Designing a nanobody against DifB

The starting design is a nanobody (VHH) that sits on the DifB protein from Actinomycetes with all three CDR loops and a little of its framework. The structures and binding effects described here are computed, and none is measured. Numbering runs sequentially along each chain and follows no antibody scheme.

Target: MTPAELRTTLLEFALSLPEAWRDAPWGEEDVVVKVRKKIFAFLGSDEDPSSVTVKLRDGHGHAMSLPGAKPTGYGLGRHGWVSLPLAEVAEDVELLCDWVEESYRLVAPKTLVARLDADADPAV

Starting design: QLQLQESGPGLVKPSETLSLTCTVSGGSISEEFSLWSWIRQPPGKGLEWIGHIDHEGSTKYNPSLKNRVTISVDTSKNQFSLKLSSVTAADTAVYYCARTNLLTGEIDSRGQGTLVTVSS

Computed backbone of the complex, before any changes:
């Protein structure tokens, strides 16, 4: 899977989460996905699909072990944000989607996370 | 209350450098998750993001402008600045400094704006 294809897959997955929406607060070079007012994924641009940036807790150690993974700049790395180069991780689309979902779960209101849980496991 | 105030010349000749300073009061420029931003609004047009800087000096610029833009920060004066080189009439606009929340991408404080006219 190319970095561009991987980026598109991650963007589509992020947008599938409850009330997720696309924004470009610093122009189209800086596409983000938000829930309510908060960013849970940074995806850059179609023309330069170099990295994905997400907030992690459970997945943080694994993500940081991958080639080229870095704590996110602007002080975000002190708060669990990791930047992952798409060229180095292109074979692990399911894992990256899981990390996008983890970021969503850390950022989103509890009621939306509860909806996500109910959809994934509609018991009784 | 955080306040931002733009200062600098209102008239700049073509081919010269536009230079503006934003003075931050009622808060610290060293605040975590704050991006100190420059935006502009040309006459009759929407807002255009120019770029931003954090208190540690990390910058990001609008790609359409990046070869002409320098943003710098002086934490000791609680100020940040814009230099836009090689200006033309297309750079005539109201210029605003602002604080952008890094976690939301939204402006939560903005200056009054200052008109800069590029004219002979």
């Amino acid at each position: 899977m190319t970095p561009a294809e991987l980026r598109t897959t991650l963007l589509e997955f992020a947008l599938s989460l409850p009330e997720a929406w696309r924004d470009a607060p610093w122009g189209e070079e800086d596409v983000v996905v938000k829930v309510r007012k908060k960013i849970f994924a940074f995806l850059g641009s179609d023309e330069d699909p170099s990295s994905v940036t997400v907030k992690l807790r459970d997945g943080h150690g694994h993500a940081m072990s991958l080639p080229g993974a870095k704590p996110t700049g602007y002080g975000l790395g002190r708060h669990g944000w990791v930047s992952l180069p798409l060229a180095e991780v292109a074979e692990d689309v399911e894992l990256l989607c899981d990390w996008v979902e983890e970021s969503y779960r850390l950022v989103a209101p509890k009621t939306l996370v509860a909806r996500l849980d109910a959809d994934a496991d509609p018991a009784v | 209350q955080l306040q931002l105030q733009e200062s600098g010349p209102g008239l700049v000749k073509p081919s010269e450098t536009l230079s503006l300073t934003c003075t931050v009061s009622g808060g610290s420029i060293s605040e975590e998750f704050s991006l100190w931003s420059w935006i502009r609004q040309p006459p009759g047009k929407g807002l255009e993001w120019i770029g931003h800087i954090d208190h540690e000096g990390s910058t990001k610029y609008n790609p359409s402008l990046k070869n002409r833009v320098t943003i710098s920060v002086d934490t000791s004066k609680n100020q940040f600045s814009l230099k836009l080189s090689s200006v033309t009439a297309a750079d005539t606009a109201v210029y605003y400094c602002a604080r952008t929340n890094l976690l939301t991408g939204e402006i939560d404080s903005r200056g009054q704006g200052t008109l800069v006219t590029v004219s002979s």

Much of the binder gathers around two aromatic loop residues of the target, Trp26 and Tyr74. The binder's Leu35 and Leu102 touch both, its Trp49, His52 and Thr100 lie against the tryptophan, and its Asp54 and Ser58 meet the tyrosine. CDR1 also reaches the target's helical Leu76, Arg78 and His79, while CDR3 runs beside the target's strand residues Lys34 and Ile39.

The first mutant changes glutamate 106 to arginine in CDR3, and it should bind far less tightly than the starting design. Glu106 forms a salt bridge with target Lys34. Arginine would put two positive charges together, which may be why the mutant cannot be placed reliably on the target.

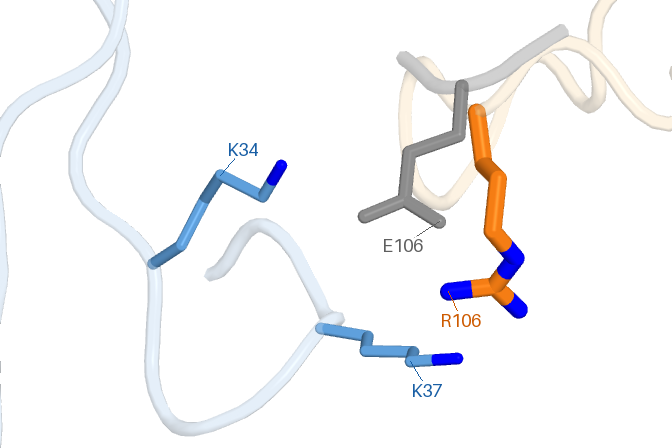
Glutamate 106 to arginine, overlaid on the earlier pose near target Lys34 and Lys37, with the old side chain gray, the new one orange and target residues blue. Each close-up shows one of several predicted models, with close polar atoms joined by dashes; the text counts only contacts that most of the models share.

With phenylalanine 33 to arginine and leucine 35 to valine in CDR1, plus glycine 105 to glutamate in CDR3, predicted binding comes out much weaker. Phe33 covers target Leu76 and His79, Leu35 spans target Trp26 and Tyr74, and Gly105 grazes target Pro25, Trp26 and Ile39. No dependable complex emerges. Lost hydrophobic contact and crowding are both plausible, but the mutations cannot be separated.

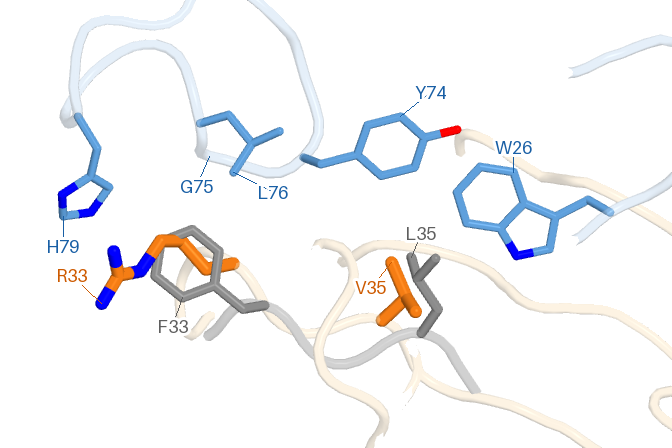
Phenylalanine 33 to arginine and leucine 35 to valine, with target Trp26, Tyr74, Leu76 and His79.

Lysine 60 to aspartate in CDR2 is a predicted gain for binding. Lys60 pairs with target Asp30, whereas Asp60 rests on target Tyr74 and hydrogen bonds to it through both backbone and side chain. The binder's His52 and Thr59 also gain hydrogen bonds to that tyrosine. This network appears to be worth more than the salt bridge, and the mutation is kept.

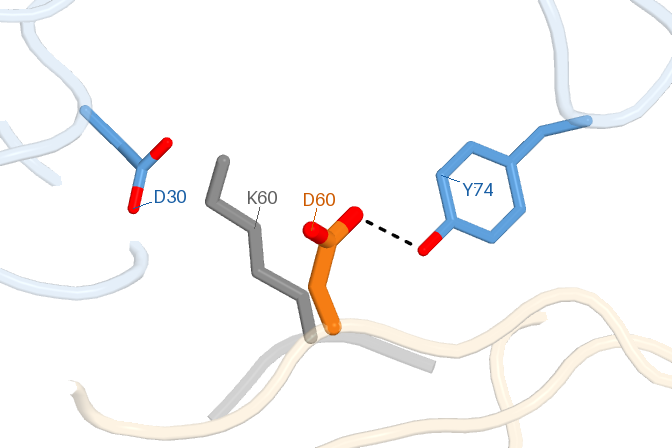
Lysine 60 to aspartate, with target Asp30 and Tyr74.

Changing serine 58 to arginine in CDR2 is expected to give worse binding than the best design so far. Both side chains lie against target Tyr74, though the binder's Leu102 loses contact with target Trp26. A long, positive side chain may suit this spot poorly. Serine stays.

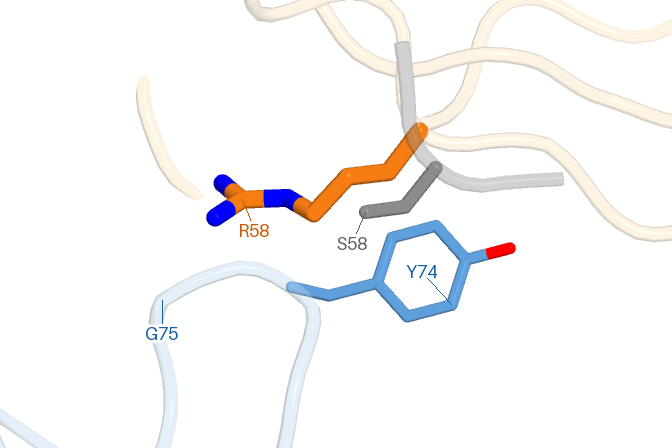
Serine 58 to arginine, with target Tyr74 and Gly75.

The mutant combining aspartate 60 to tyrosine in CDR2 with leucine 102 to tyrosine and threonine 104 to glutamate in CDR3 should bind far less tightly. Tyr102 adds contact with target Phe42, and Glu104 keeps the backbone hydrogen bond to target Lys34. However, binder positions 52 and 60 lose their hydrogen bonds to target Tyr74, and the binder's Glu106 comes close to the like-charged target Asp23. These costs may outweigh the extra packing, though no single mutation can be blamed.

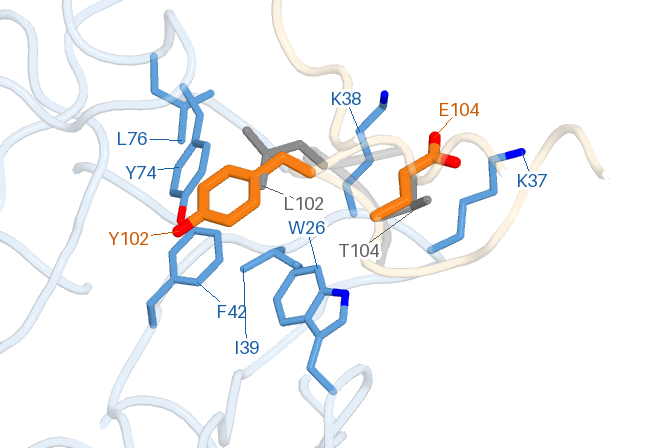
Leucine 102 to tyrosine and threonine 104 to glutamate, with target Trp26, Lys37, Phe42, Tyr74 and Leu76.

With threonine 59 to arginine in CDR2, computed binding comes out stronger. Thr59 makes a backbone hydrogen bond to target Tyr74, while Arg59 only brushes that residue, so the contacts do not explain the gain. Arg59 joins Asp60 in the best design so far.

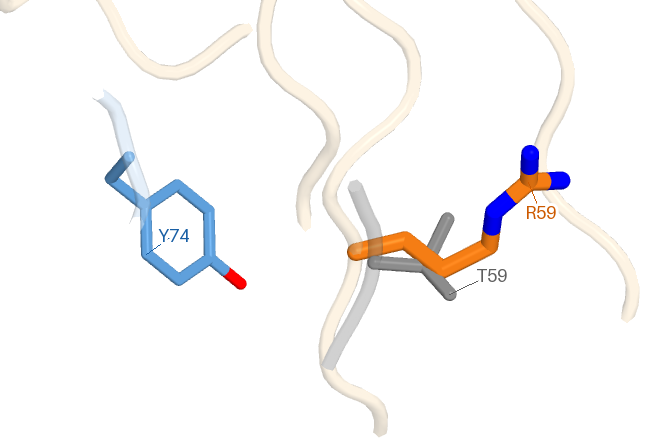
Threonine 59 to arginine, with target Tyr74.

Leucine 102 to tyrosine on its own is a large predicted loss. Leu102 nestles against target Tyr74 and Leu76, and with tyrosine there the binder finds no convincing position. A rigid ring with a polar tip probably fits this hydrophobic spot badly.

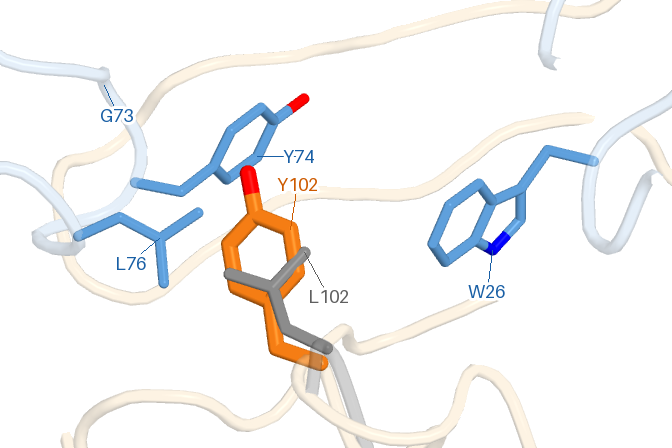
Leucine 102 to tyrosine, overlaid on the earlier pose near target Trp26, Tyr74 and Leu76.

The mutant taking aspartate 54 to tyrosine in CDR2 is expected to bind about equally well. Either residue leans on target Tyr74, and the salt bridge from binder Glu56 to target Arg78 disappears without an evident net cost. Aspartate stays.

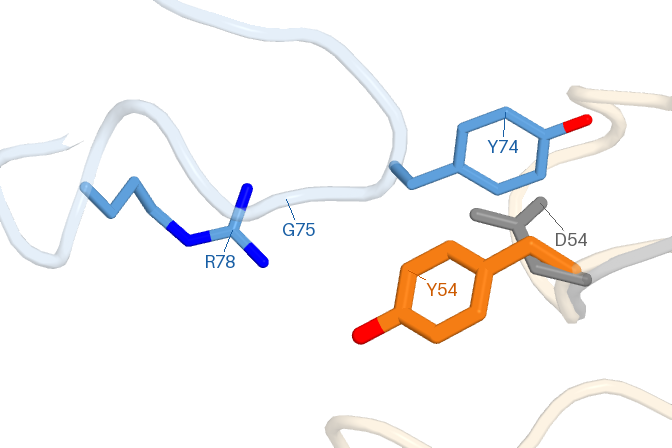
Aspartate 54 to tyrosine, with target Tyr74, Gly75 and Arg78.

Changing leucine 103 to phenylalanine in CDR3 should make binding far weaker. Leu103 pairs backbone to backbone with target Ile39, but Phe103 holds no lasting contact, and the binder's Glu32 loses its hydrogen bond to target His79. The differently shaped side chain seems to dislodge the loop from the strand.

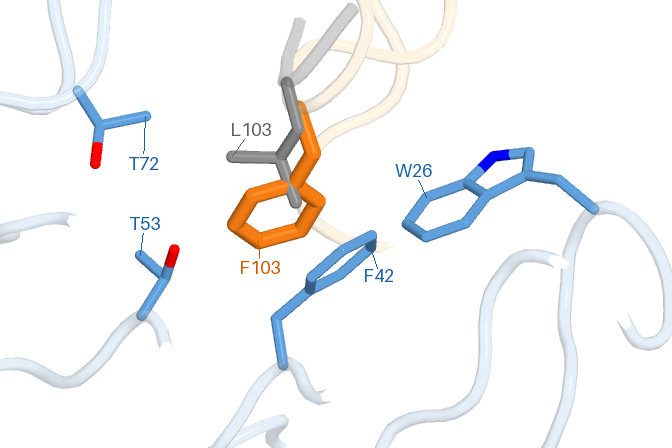
Leucine 103 to phenylalanine, with the old binder overlaid on the new pose near target Trp26, Phe42, Thr53 and Thr72.

With glycine 105 to aspartate, modelled binding comes out much weaker. Gly105 lightly touches target Pro25, Trp26 and Ile39, and the mutant has no trustworthy placement. There is probably little room for a charged side chain among these nonpolar residues, which would also fit the earlier mutant containing Glu105.

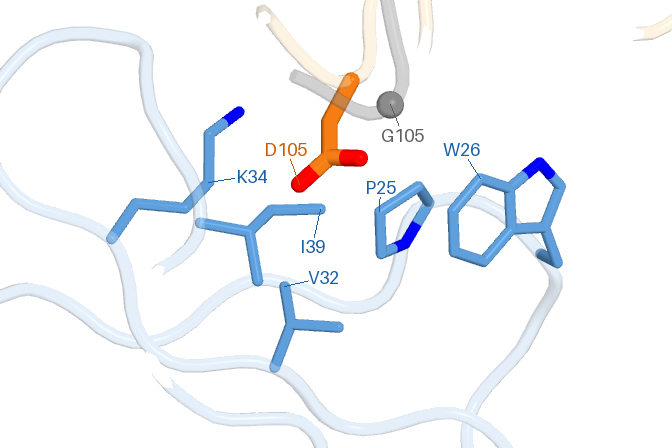
Glycine 105 to aspartate, overlaid on the earlier pose near target Pro25, Trp26 and Ile39.

Leucine 102 to histidine counts as a heavy loss in predicted binding. Leucine's contacts with target Tyr74 and Leu76 give way to an uncertain complex. Histidine is smaller than tyrosine, suggesting that shape or polarity matters here as well as size.

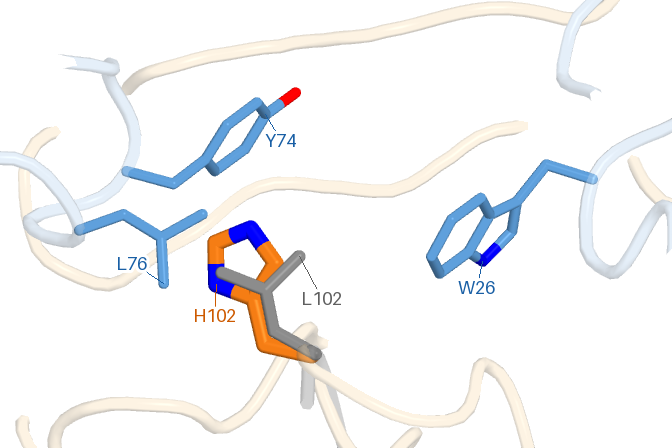
Leucine 102 to histidine, overlaid on the earlier pose near target Trp26, Tyr74 and Leu76.

The leucine 102 to tryptophan mutant is expected to bind far worse. Trp102 still meets target Tyr74 and Leu76 and adds target Trp26 and Phe42, so the contacts alone do not account for the drop. Rings seem poorly suited to this position even when they touch more of the target.

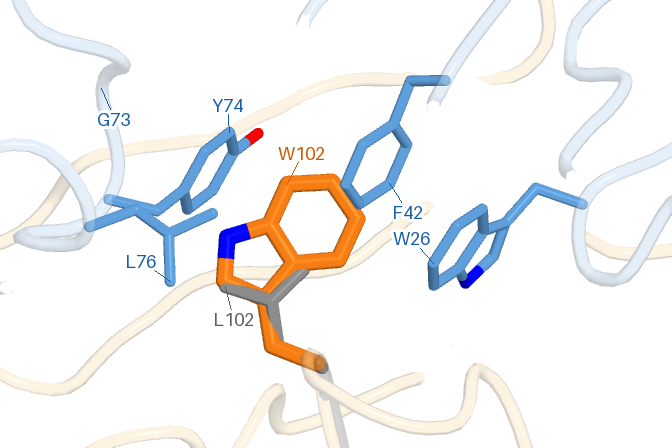
Leucine 102 to tryptophan, with target Trp26, Phe42, Tyr74 and Leu76.

A mutant with serine 58 to asparagine, arginine 59 back to threonine and leucine 103 to valine should bind far less tightly. In the best design so far, Ser58 and, faintly, Arg59 touch target Tyr74, while Leu103 bonds to the backbone of target Ile39. The mutant settles into no reliable arrangement. Giving up Arg59 may cost something, and valine may seat CDR3 badly, but their shares are unknown.

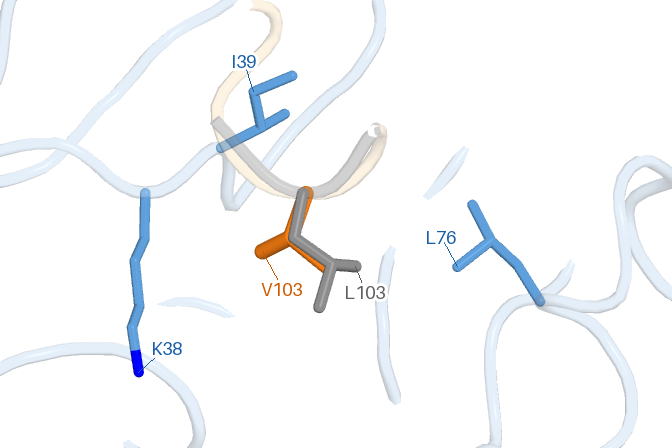
Leucine 103 to valine, with target Lys38, Ile39 and Leu76.

With histidine 52 to leucine in CDR2, predicted binding comes out much weaker. Leucine still lies against target Trp26 and Tyr74 but cannot make histidine's hydrogen bond to the tyrosine, and the binder's Asp60 loses its side-chain bond there too. A regained backbone bond from binder Arg59 and packing from binder Thr100 apparently do not compensate.

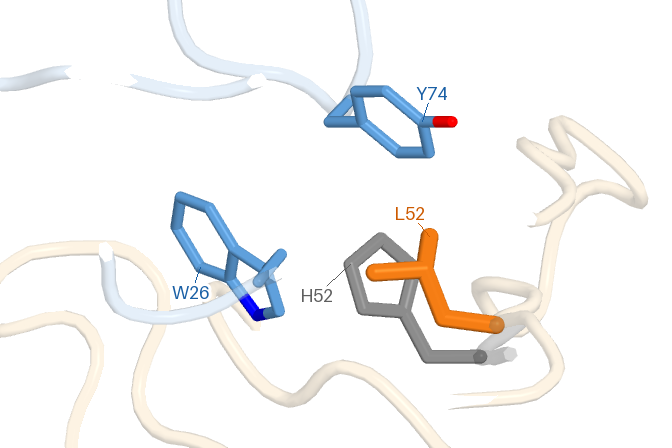
Histidine 52 to leucine, with target Trp26 and Tyr74.

Phenylalanine 33 to tyrosine in CDR1 is a predicted loss for binding. Tyr33 keeps the contacts with target Leu76 and His79 and even adds a hydrogen bond to the histidine, so the contacts leave the result unexplained. Taking the hydroxyl out of water may cost more than that bond returns.

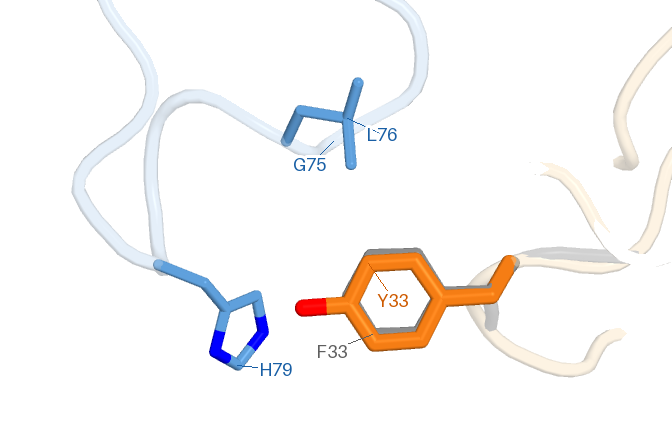
Phenylalanine 33 to tyrosine, with target Gly75, Leu76 and His79.

The mutant combining aspartate 54 to asparagine, serine 58 to glutamate and leucine 102 to isoleucine is expected to bind better. Asn54 still rests on target Tyr74, and Ile102 preserves leucine's contacts with target Tyr74 and Leu76. Glu58 adds a hydrogen bond to the backbone of Tyr74, and binder Arg59 gains a backbone bond to that residue, though binder His52 loses its bond. The new bonds may explain the gain, but no mutation can be credited alone. All three are kept.

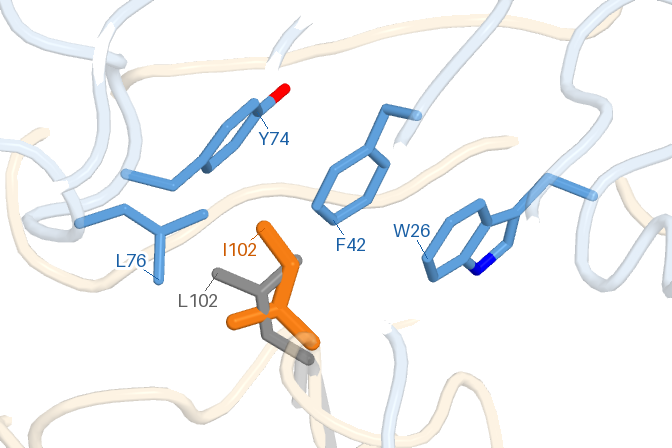
Leucine 102 to isoleucine, with target Trp26, Phe42, Tyr74 and Leu76.

This last mutant is the best design overall, differing from the start by Asn54, Glu58, Arg59, Asp60 and Ile102. It is predicted to bind far better than the starting design, with a confidently modelled interface.

Final design: QLQLQESGPGLVKPSETLSLTCTVSGGSISEEFSLWSWIRQPPGKGLEWIGHINHEGERDYNPSLKNRVTISVDTSKNQFSLKLSSVTAADTAVYYCARTNILTGEIDSRGQGTLVTVSS

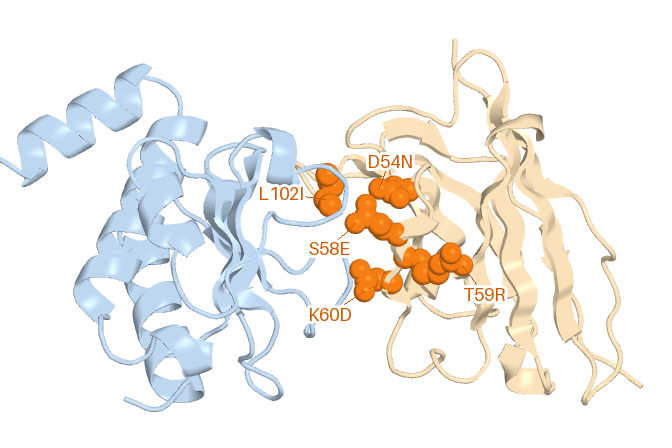
The final complex, with the target pale blue, the binder pale orange and side chains that differ from the start as orange spheres.

The predictions favor a binder that surrounds target Tyr74 with hydrogen bonds from CDR2, here through Glu58, Asp60 and the backbone of Arg59, with histidine beside them at 52. Nonpolar side chains supply the packing: binder Leu35 and Trp49 on target Trp26, and phenylalanine at 33 and leucine or isoleucine at 102 on target Leu76. Binder Leu103 holds CDR3 along the target strand, while acidic residues at 32, 56 and 106 meet target Arg78 and Lys34. The predictions disfavor rings at 102 and 103, an acidic replacement for Gly105, arginine at 58 or 106, leucine at 52 and an added hydroxyl at 33, even where such changes bring extra contacts.